The target was a response regulator transcription factor from Bacteroidota.

Target sequence: MSYSILIVDDHKVTALGYQSILENNDFNLEFEFNICTSLQEAYKLISNSSNPKHFDIIFLDRSMPVYEEKNIKSGEELIPLIRKQSELSKTVILTSLTEKFSIYDVMHKNRPDAMMIKSEIDDENLILCVQTILDNKSYQSPLVREALKEEINTKGHFDTVDRQIITLLSKGFRNASIAEQLSLSASAVEKRKSKIKDYLNVKGNDEEIILESRRLGYI

Starting minibinder: VDDDDDDDDDREERELELEIELQIKAEEYKDKIRRAGGGGRKELKRDFRRFIHRFLRLFDELQ

In silico complex, binder last:
């Protein structure tokens, strides 16, 4: 039995490397591969209703040039299209992200069947990932698991809005701009910053929030 | 003008060279695996996967 895999990555050498690893598995798994090196190519292949092709697994590299016509800015933004066309297809996000807040946000927003940090991919865990999701289980590489575990441990201390405040602070936004972007009052932002400071055990200004958050790997 | 074009061409050429190198190595391993029996085949597949992993790590470092 042959499984169909689509690899979406703007670096063809990377996609060919993943293909080569999977083709040389020890578990008698047989695969047929297609490679798309742009979001436009992938969008057209997945959405082609005239000659629809089913993929059992779709690997989505996150960092790819924008497909401006459809306003698709990253590989994981193809997931809604994939689910519309084939709900049985397994989705795998591949990313160079290292910040726990970003990793959690991508995982939570998209709920892929697997997420792997590219620096953690090796010849054994790529095959394990594929075996796991074909068995209808989820797979996360170590840093993804750590980011999800950190979210559980901080539940009740940080919600999504608190994480967004920390992220915007790290980008240099001031309270008024943060309040506007998040549709909050200025006092709501100040209240949340006070709670953030209490949890982080910092007493100073916004820069101390940023520094401690970076030390913890959140940003 | 020429600097931007030169950088893009150099990067594309290096990626193509790496693609060709990978393809050549894959052909070599396919031949070795086809000729090997039993346990030798499994070991060759593992060696190739480990080569690919190291190859991709090097590629990432050059980016």
């Amino acid at each position: 039995m042959s499984y169909s895999i689509l690899i979406v990555d703007d670096h063809k050498v990377t996609a060919l490397g993943y293909q080569s690893i999977l083709e040389n598995n020890d578990f008698n798994l047989e695969f047929e591969f297609n490679i798309c090196t742009s979001l436009q190519e992938a969008y057209k292949l997945i959405s082609n209703s005239s000659n629809p092709k089913h993929f059992d697994i779709i690997f989505l590299d996150r960092s790819m040039p924008v497909y401006e016509e459809k306003n698709i800015k990253s590989g994981e933004e193809l997931i809604p299209l994939i689910r519309k066309q084939s709900e049985l297809s397994k989705t795998v996000i591949l990313t160079s992200l290292t910040e726990k807040f970003s990793i959690y946000d991508v995982m939570h927003k998209n709920r892929p069947d697997a997420m792997m940090i590219k620096s953690e991919i090796d010849d054994e865990n790529l095959i394990l990932c594929v075996q796991t999701i074909l068995d209808n289980k989820s797979y996360q590489s170590p840093l993804v698991r750590e980011a999800l575990k950190e979210e559980i441990n901080t539940k009740g201390h940080f919600d999504t809005v608190d994480r967004q405040i920390i992220t915007l602070l790290s980008k240099g936004f001031r309270n008024a701009s943060i309040a506007e972007q998040l549709s909050l009052s200025a006092s709501a932002v100040e209240k949340r910053k006070s709670k953030i400071k209490d949890y982080l055990n910092v007493k100073g200004n916004d820069e101390e929030i940023i520094l401690e958050s970076r030390r913890l790997g959140y940003i | 003008v020429d600097d931007d074009d030169d950088d893009d061409d150099d990067r594309e050429e290096r990626e193509l060279e790496l693609e060709i190198e990978l393809q050549i190595k894959a052909e070599e391993y396919k031949d070795k695996i086809r000729r090997a029996g039993g346990g030798g085949r499994k070991e060759l597949k593992r060696d190739f996967r480990r080569f690919i992993h190291r190859f991709l790590r090097l590629f990432d470092e050059l980016q």

All structures and effects on binding described here were predicted by computation, not measured.

The first mutant combined K45→P and R49→M in the binder's second helix. K45 had rested against target N24, while R49 touched target I21, D123 and I127, hydrogen-bonded to the N24 backbone and formed a salt bridge with D26. According to the structural model, the pair greatly decreased binding. No reliable placement emerged. Proline probably distorted the helix, and methionine could not replace arginine's polar bonds.

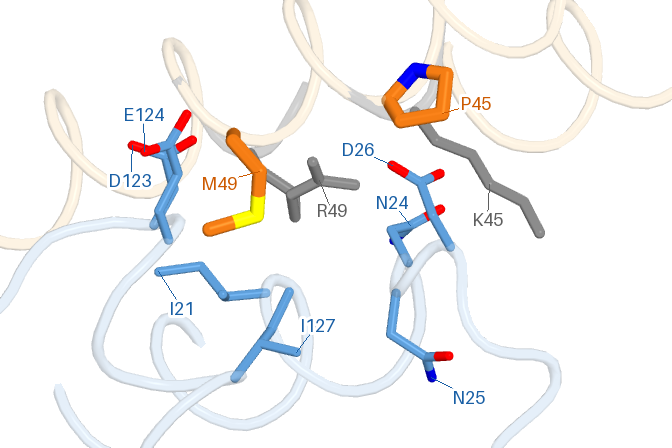
R49→M and K45→P overlaid on the earlier pose near target N24, D26 and D123, with old side chains gray, new ones orange and target residues blue. Throughout, dashed lines are the polar contacts of just the one model drawn; the description keeps to bonds found in a majority of the models.

Next came E19→K, where the first helix met target K12 and L16, and R50→Q, which had skimmed target D123 and E124. Applied to this binder, they were predicted to be detrimental. K19 kept no stable contact, and binder E15, L22 and F48 lost interactions too. Repulsion from target K12 may have contributed.

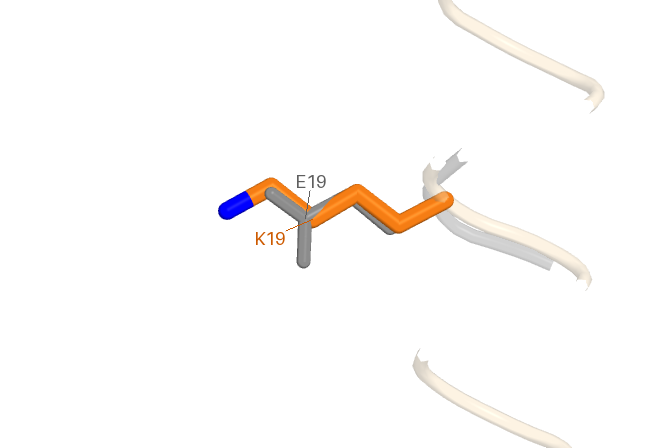
E19→K, with the old binder overlaid on the new pose and no target residue near enough to draw.

E19→K was then paired with I52→P, replacing a side chain that lay against target G17, S20 and I21. Here is what that did in the model: it lowered affinity sharply. The complex could not be positioned with confidence, plausibly because proline disrupted the middle of the binding helix.

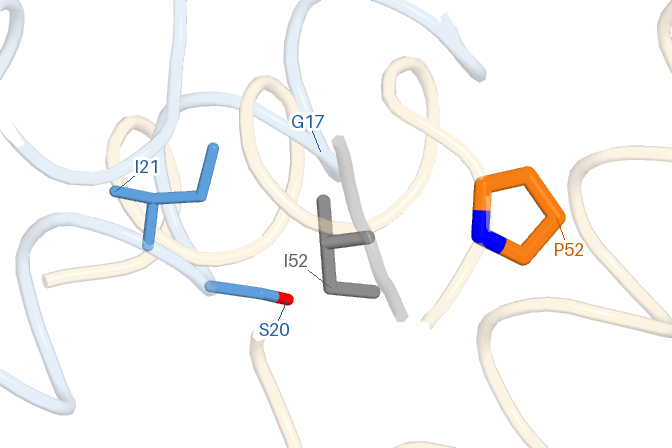
I52→P overlaid on the earlier pose beside target G17, S20 and I21.

K45→R changed the lysine beside target N24, and D60→R changed an aspartate with no persistent partner. The resulting complex was predicted to be tighter than with the starting design. R45 kept N24 and added a salt bridge to target D26, while R60 lay against target K118 and hydrogen-bonded to its backbone. Arginine's reach and hydrogen-bond donors could have helped at either site. This mutant became the reference.

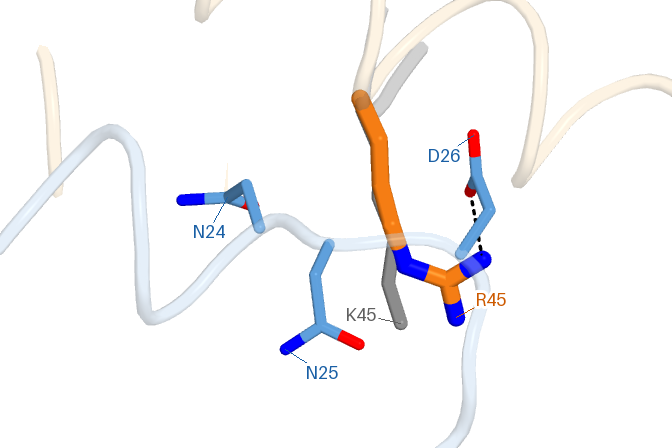
K45→R beside target N24, N25 and D26.

On that background came I52→V, over target G17, S20 and I21, and H53→V, whose histidine had touched target D122 and bonded to the I121 backbone. Following these mutations, the complex showed improved predicted binding. V52 retained G17 and I21, and V53 retained only D122. Contacts alone did not explain the gain, though smaller side chains may have let the helix seat more comfortably. Both valines joined the arginines in the new reference.

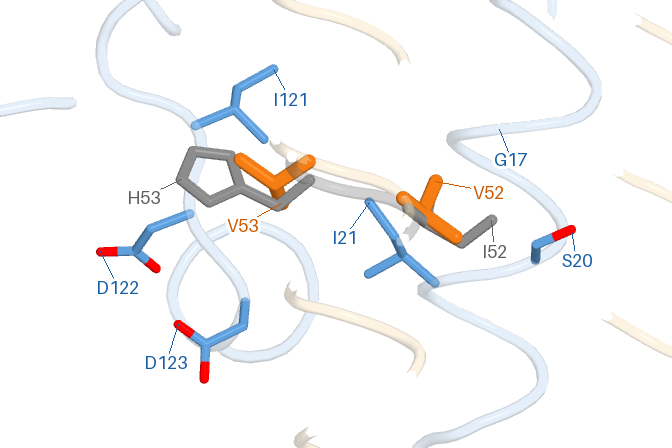
I52→V and H53→V near target G17, I21, I121 and D122.

In this reference, binder R50 formed a salt bridge with target D123, and L56 sat against target G17 and Y18. According to the model, R50→L with L56→S decreased binding severely. L50 merely grazed D123, and S56 hardly reached G17. Losing an ion pair, nonpolar packing or both was the likely cost.

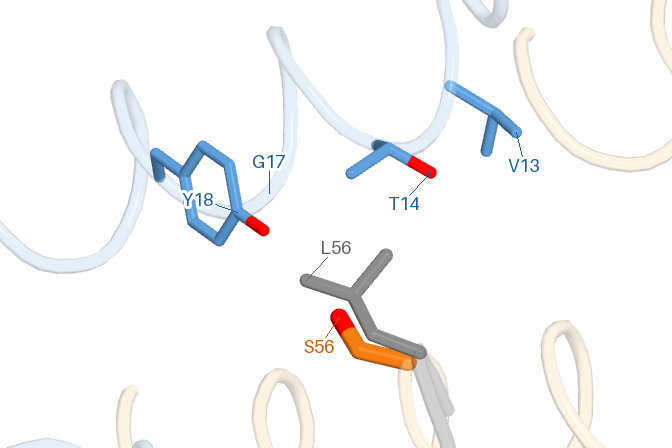
L56→S near target V13, G17 and Y18.

R45→Q replaced the arginine paired with target D26, and V52→I restored the original residue over target G17 and I21. Together they were predicted to be detrimental to binding. Q45 bonded to the target N25 backbone and I52 regained S20, but neither Q45 nor binder R49 formed a salt bridge with D26. That loss seemed to outweigh the additions, though isoleucine's bulk may also have mattered.

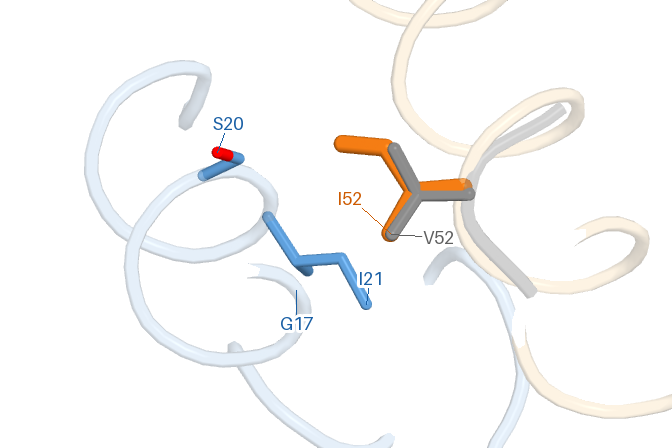
V52→I beside target G17, S20 and I21.

Another mutant took R45→S at the target's N24 and D26, and L56→W at its G17 and Y18. The modelled effect was a steep drop in affinity. S45 scarcely reached its neighbours. W56 extended to target I21 and I121, but binder K42 and R50 lost contacts. The indole may have crowded the site, although the missing arginine confounded that reading.

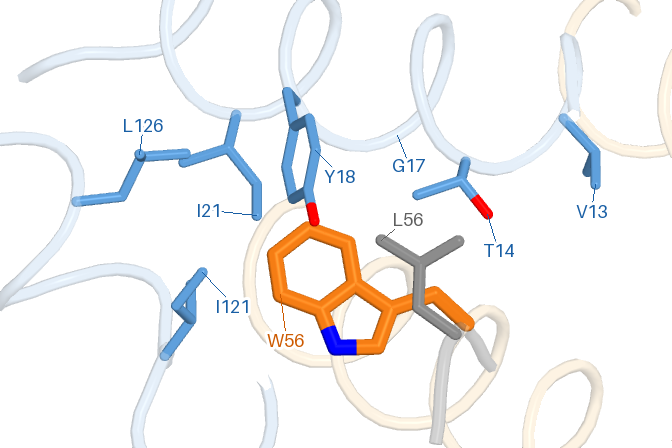
L56→W among target G17, Y18, I21 and I121.

R46→K altered a residue just brushing target D123 and E124, while R57→F replaced a hydrogen-bond donor to the target I121 backbone. The predicted complex was about as tight as the reference. K46 formed a salt bridge with E124, and F57 found no lasting partner. Either the changes offset each other or neither mattered much.

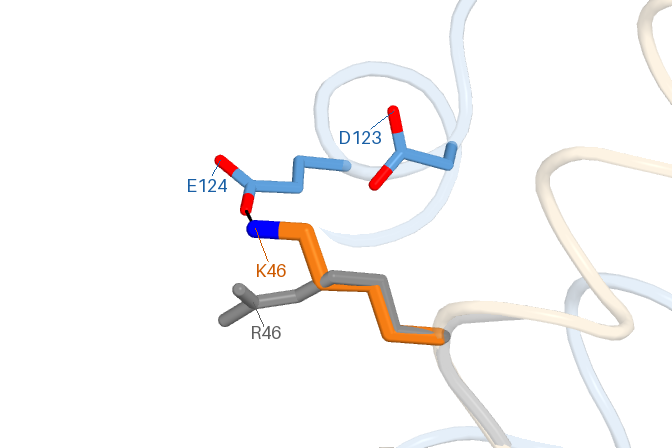
R46→K near target D123 and E124.

In the first helix, L18→F changed a residue at the fringe of target V13, and E19→L one that touched target K12, V13 and L16. Following these mutations, predicted binding was essentially unchanged. F18 stayed peripheral and L19 kept V13 and L16, suggesting that position 19 did not need its negative charge.

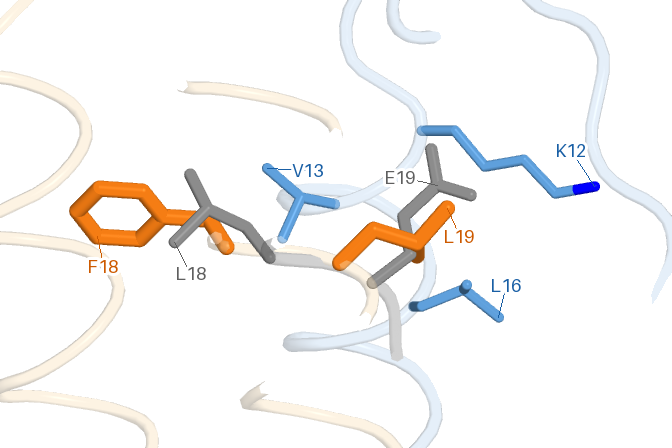
E19→L and L18→F near target K12, V13 and L16.

V52→K, over target G17 and I21, was combined with R57→F, at the target I121 backbone. According to the model, binding fell drastically, and no dependable arrangement was found. Since F57 had been tolerated earlier, lysine was the likelier cause, putting a long, charged side chain into a snug, nonpolar site.

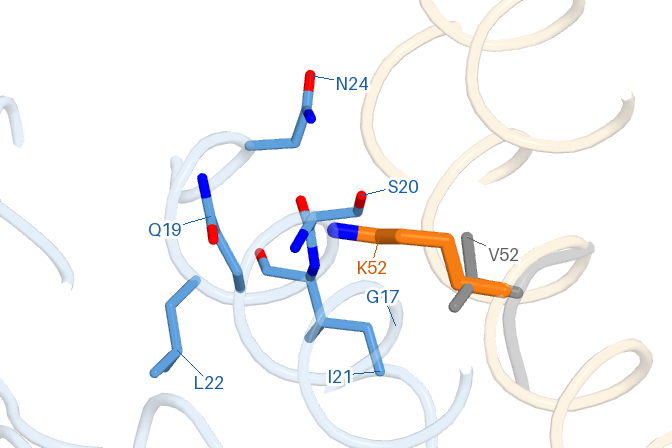
V52→K overlaid on the earlier pose near target G17, S20 and I21.

Q23→K changed a residue in marginal contact with target L16, and F59→Y a ring lying against target H11 and V13. Applied to the reference, they were predicted to be neutral. K23 settled against L16, and Y59 kept the ring contacts while hydrogen-bonding to H11. Binder E15 lost its own bond to H11, so this may have been an even exchange.

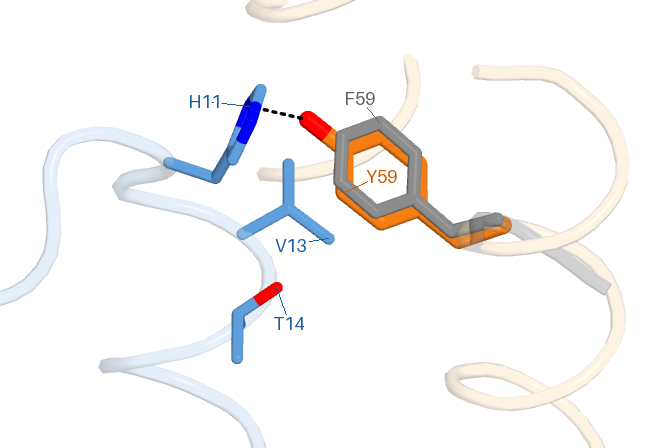
F59→Y beside target H11, V13 and T14.

Then came E19→T, facing target K12, V13 and L16, with K42→R, beside target D26. In the model, this left affinity about where it was. R42 kept the lysine's contact, while T19 only skimmed V13 and L16, implying that packing at position 19 contributed little.

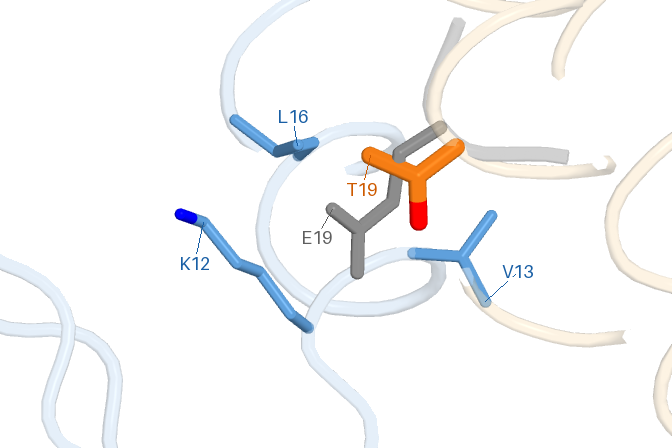
E19→T near target K12, V13 and L16.

R45→I replaced the partner of target N24 and D26, and F59→L the ring against target H11 and V13. This complex was predicted to be looser than the reference. I45 retained only N24, L59 retained only V13, and binder K42 left D26. New contacts elsewhere, including a salt bridge from binder E19 to target K12, apparently could not compensate.

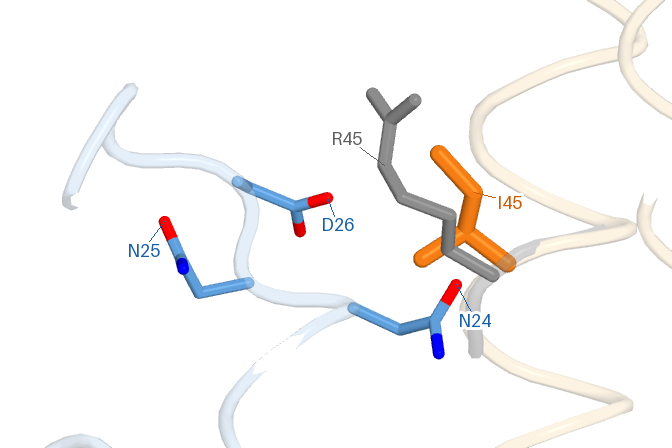
R45→I beside target N24, N25 and D26.

L18→I, at the edge of target V13, was tested with V53→Y, against target D122. Following these mutations, predicted binding was badly impaired. I18 remained marginal. Y53 added target I121, but binder R49 and R50 lost interactions with target D123, and binder F55 left V13. The large ring may have displaced the helix, consistent with valine having done well in place of histidine.

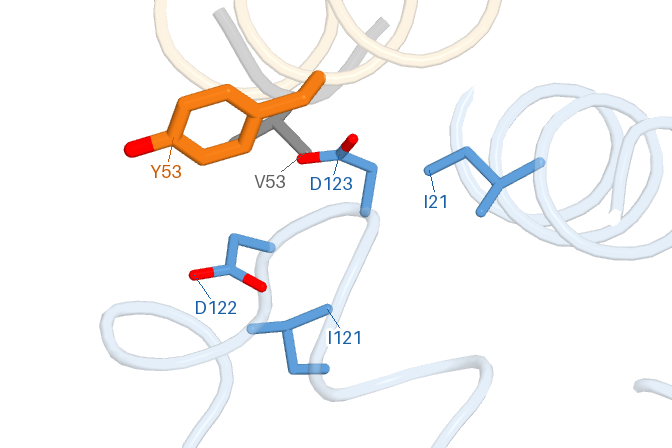
V53→Y near target I21, I121, D122 and D123.

E15→R replaced the glutamate hydrogen-bonded to target H11, alongside K42→R at target D26. According to the model, the pair decreased binding. R15 had no stable partner, though binder Q63 picked up H11, and R42 kept D26. Having been tolerated before, R42 was the less likely cause; a positive charge near target H11 and K12 was probably unwelcome.

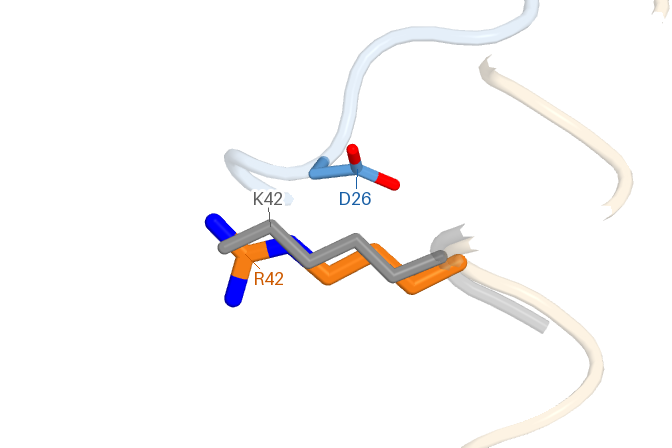
K42→R beside target D26.

R45→Y, at target N24 and D26, was paired with F55→W, against target V13. These mutations were predicted to be detrimental. Y45 touched both neighbours and W55 added target G17, but the D26 salt bridges from binder positions 45 and 49 disappeared, as did the bond from binder E15 to target H11. Extra aromatic surface seemed a poor substitute.

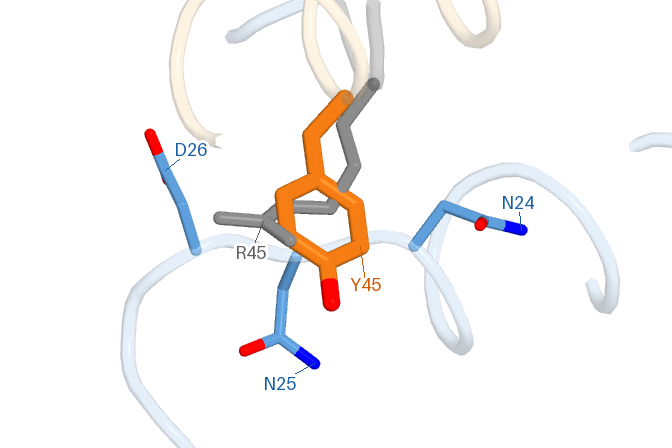
R45→Y beside target N24, N25 and D26.

The best design overall therefore carried K45→R, I52→V, H53→V and D60→R. It was predicted to bind far better than the starting design, with a confidently modelled interface.

Final sequence: VDDDDDDDDDREERELELEIELQIKAEEYKDKIRRAGGGGRKELRRDFRRFVVRFLRLFRELQ

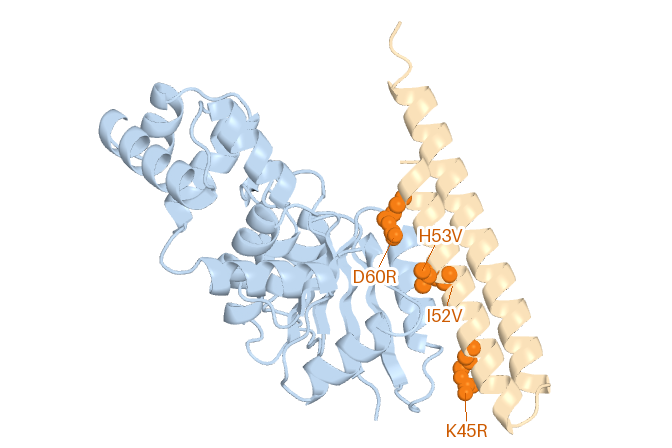
The final complex, with the target pale blue, the binder pale orange and the changed side chains as orange spheres.

For this target, the predictions favored a continuous second helix with a compact nonpolar centre flanked by arginines. At one end, binder R45 and R49 paired with target D26, and R50 with target D123. Every mutant that gave up R45 fared worse, though each carried a second change. At the other end, binder R60 reached the target K118 backbone.

Between them, the favored residues were valine at binder position 52 over target G17 and I21, valine at 53 beside target D122, and leucine at 56 against target G17 and Y18. Binder F48 covered target S20 and N24, while F55 and an aromatic residue at 59 covered target V13. Binder positions 18, 19, 23, 42, 46 and 57 tolerated at least some substitution.

With the caveat that mutations always came in pairs, the predictions argued against proline in the binding helix, charge at 52, large rings at 53 or 56, serine at 56, and positive residues at 15 or 19 near target K12. Touching more of the target was not enough, especially when it came at the expense of the interactions with its D26 and D123.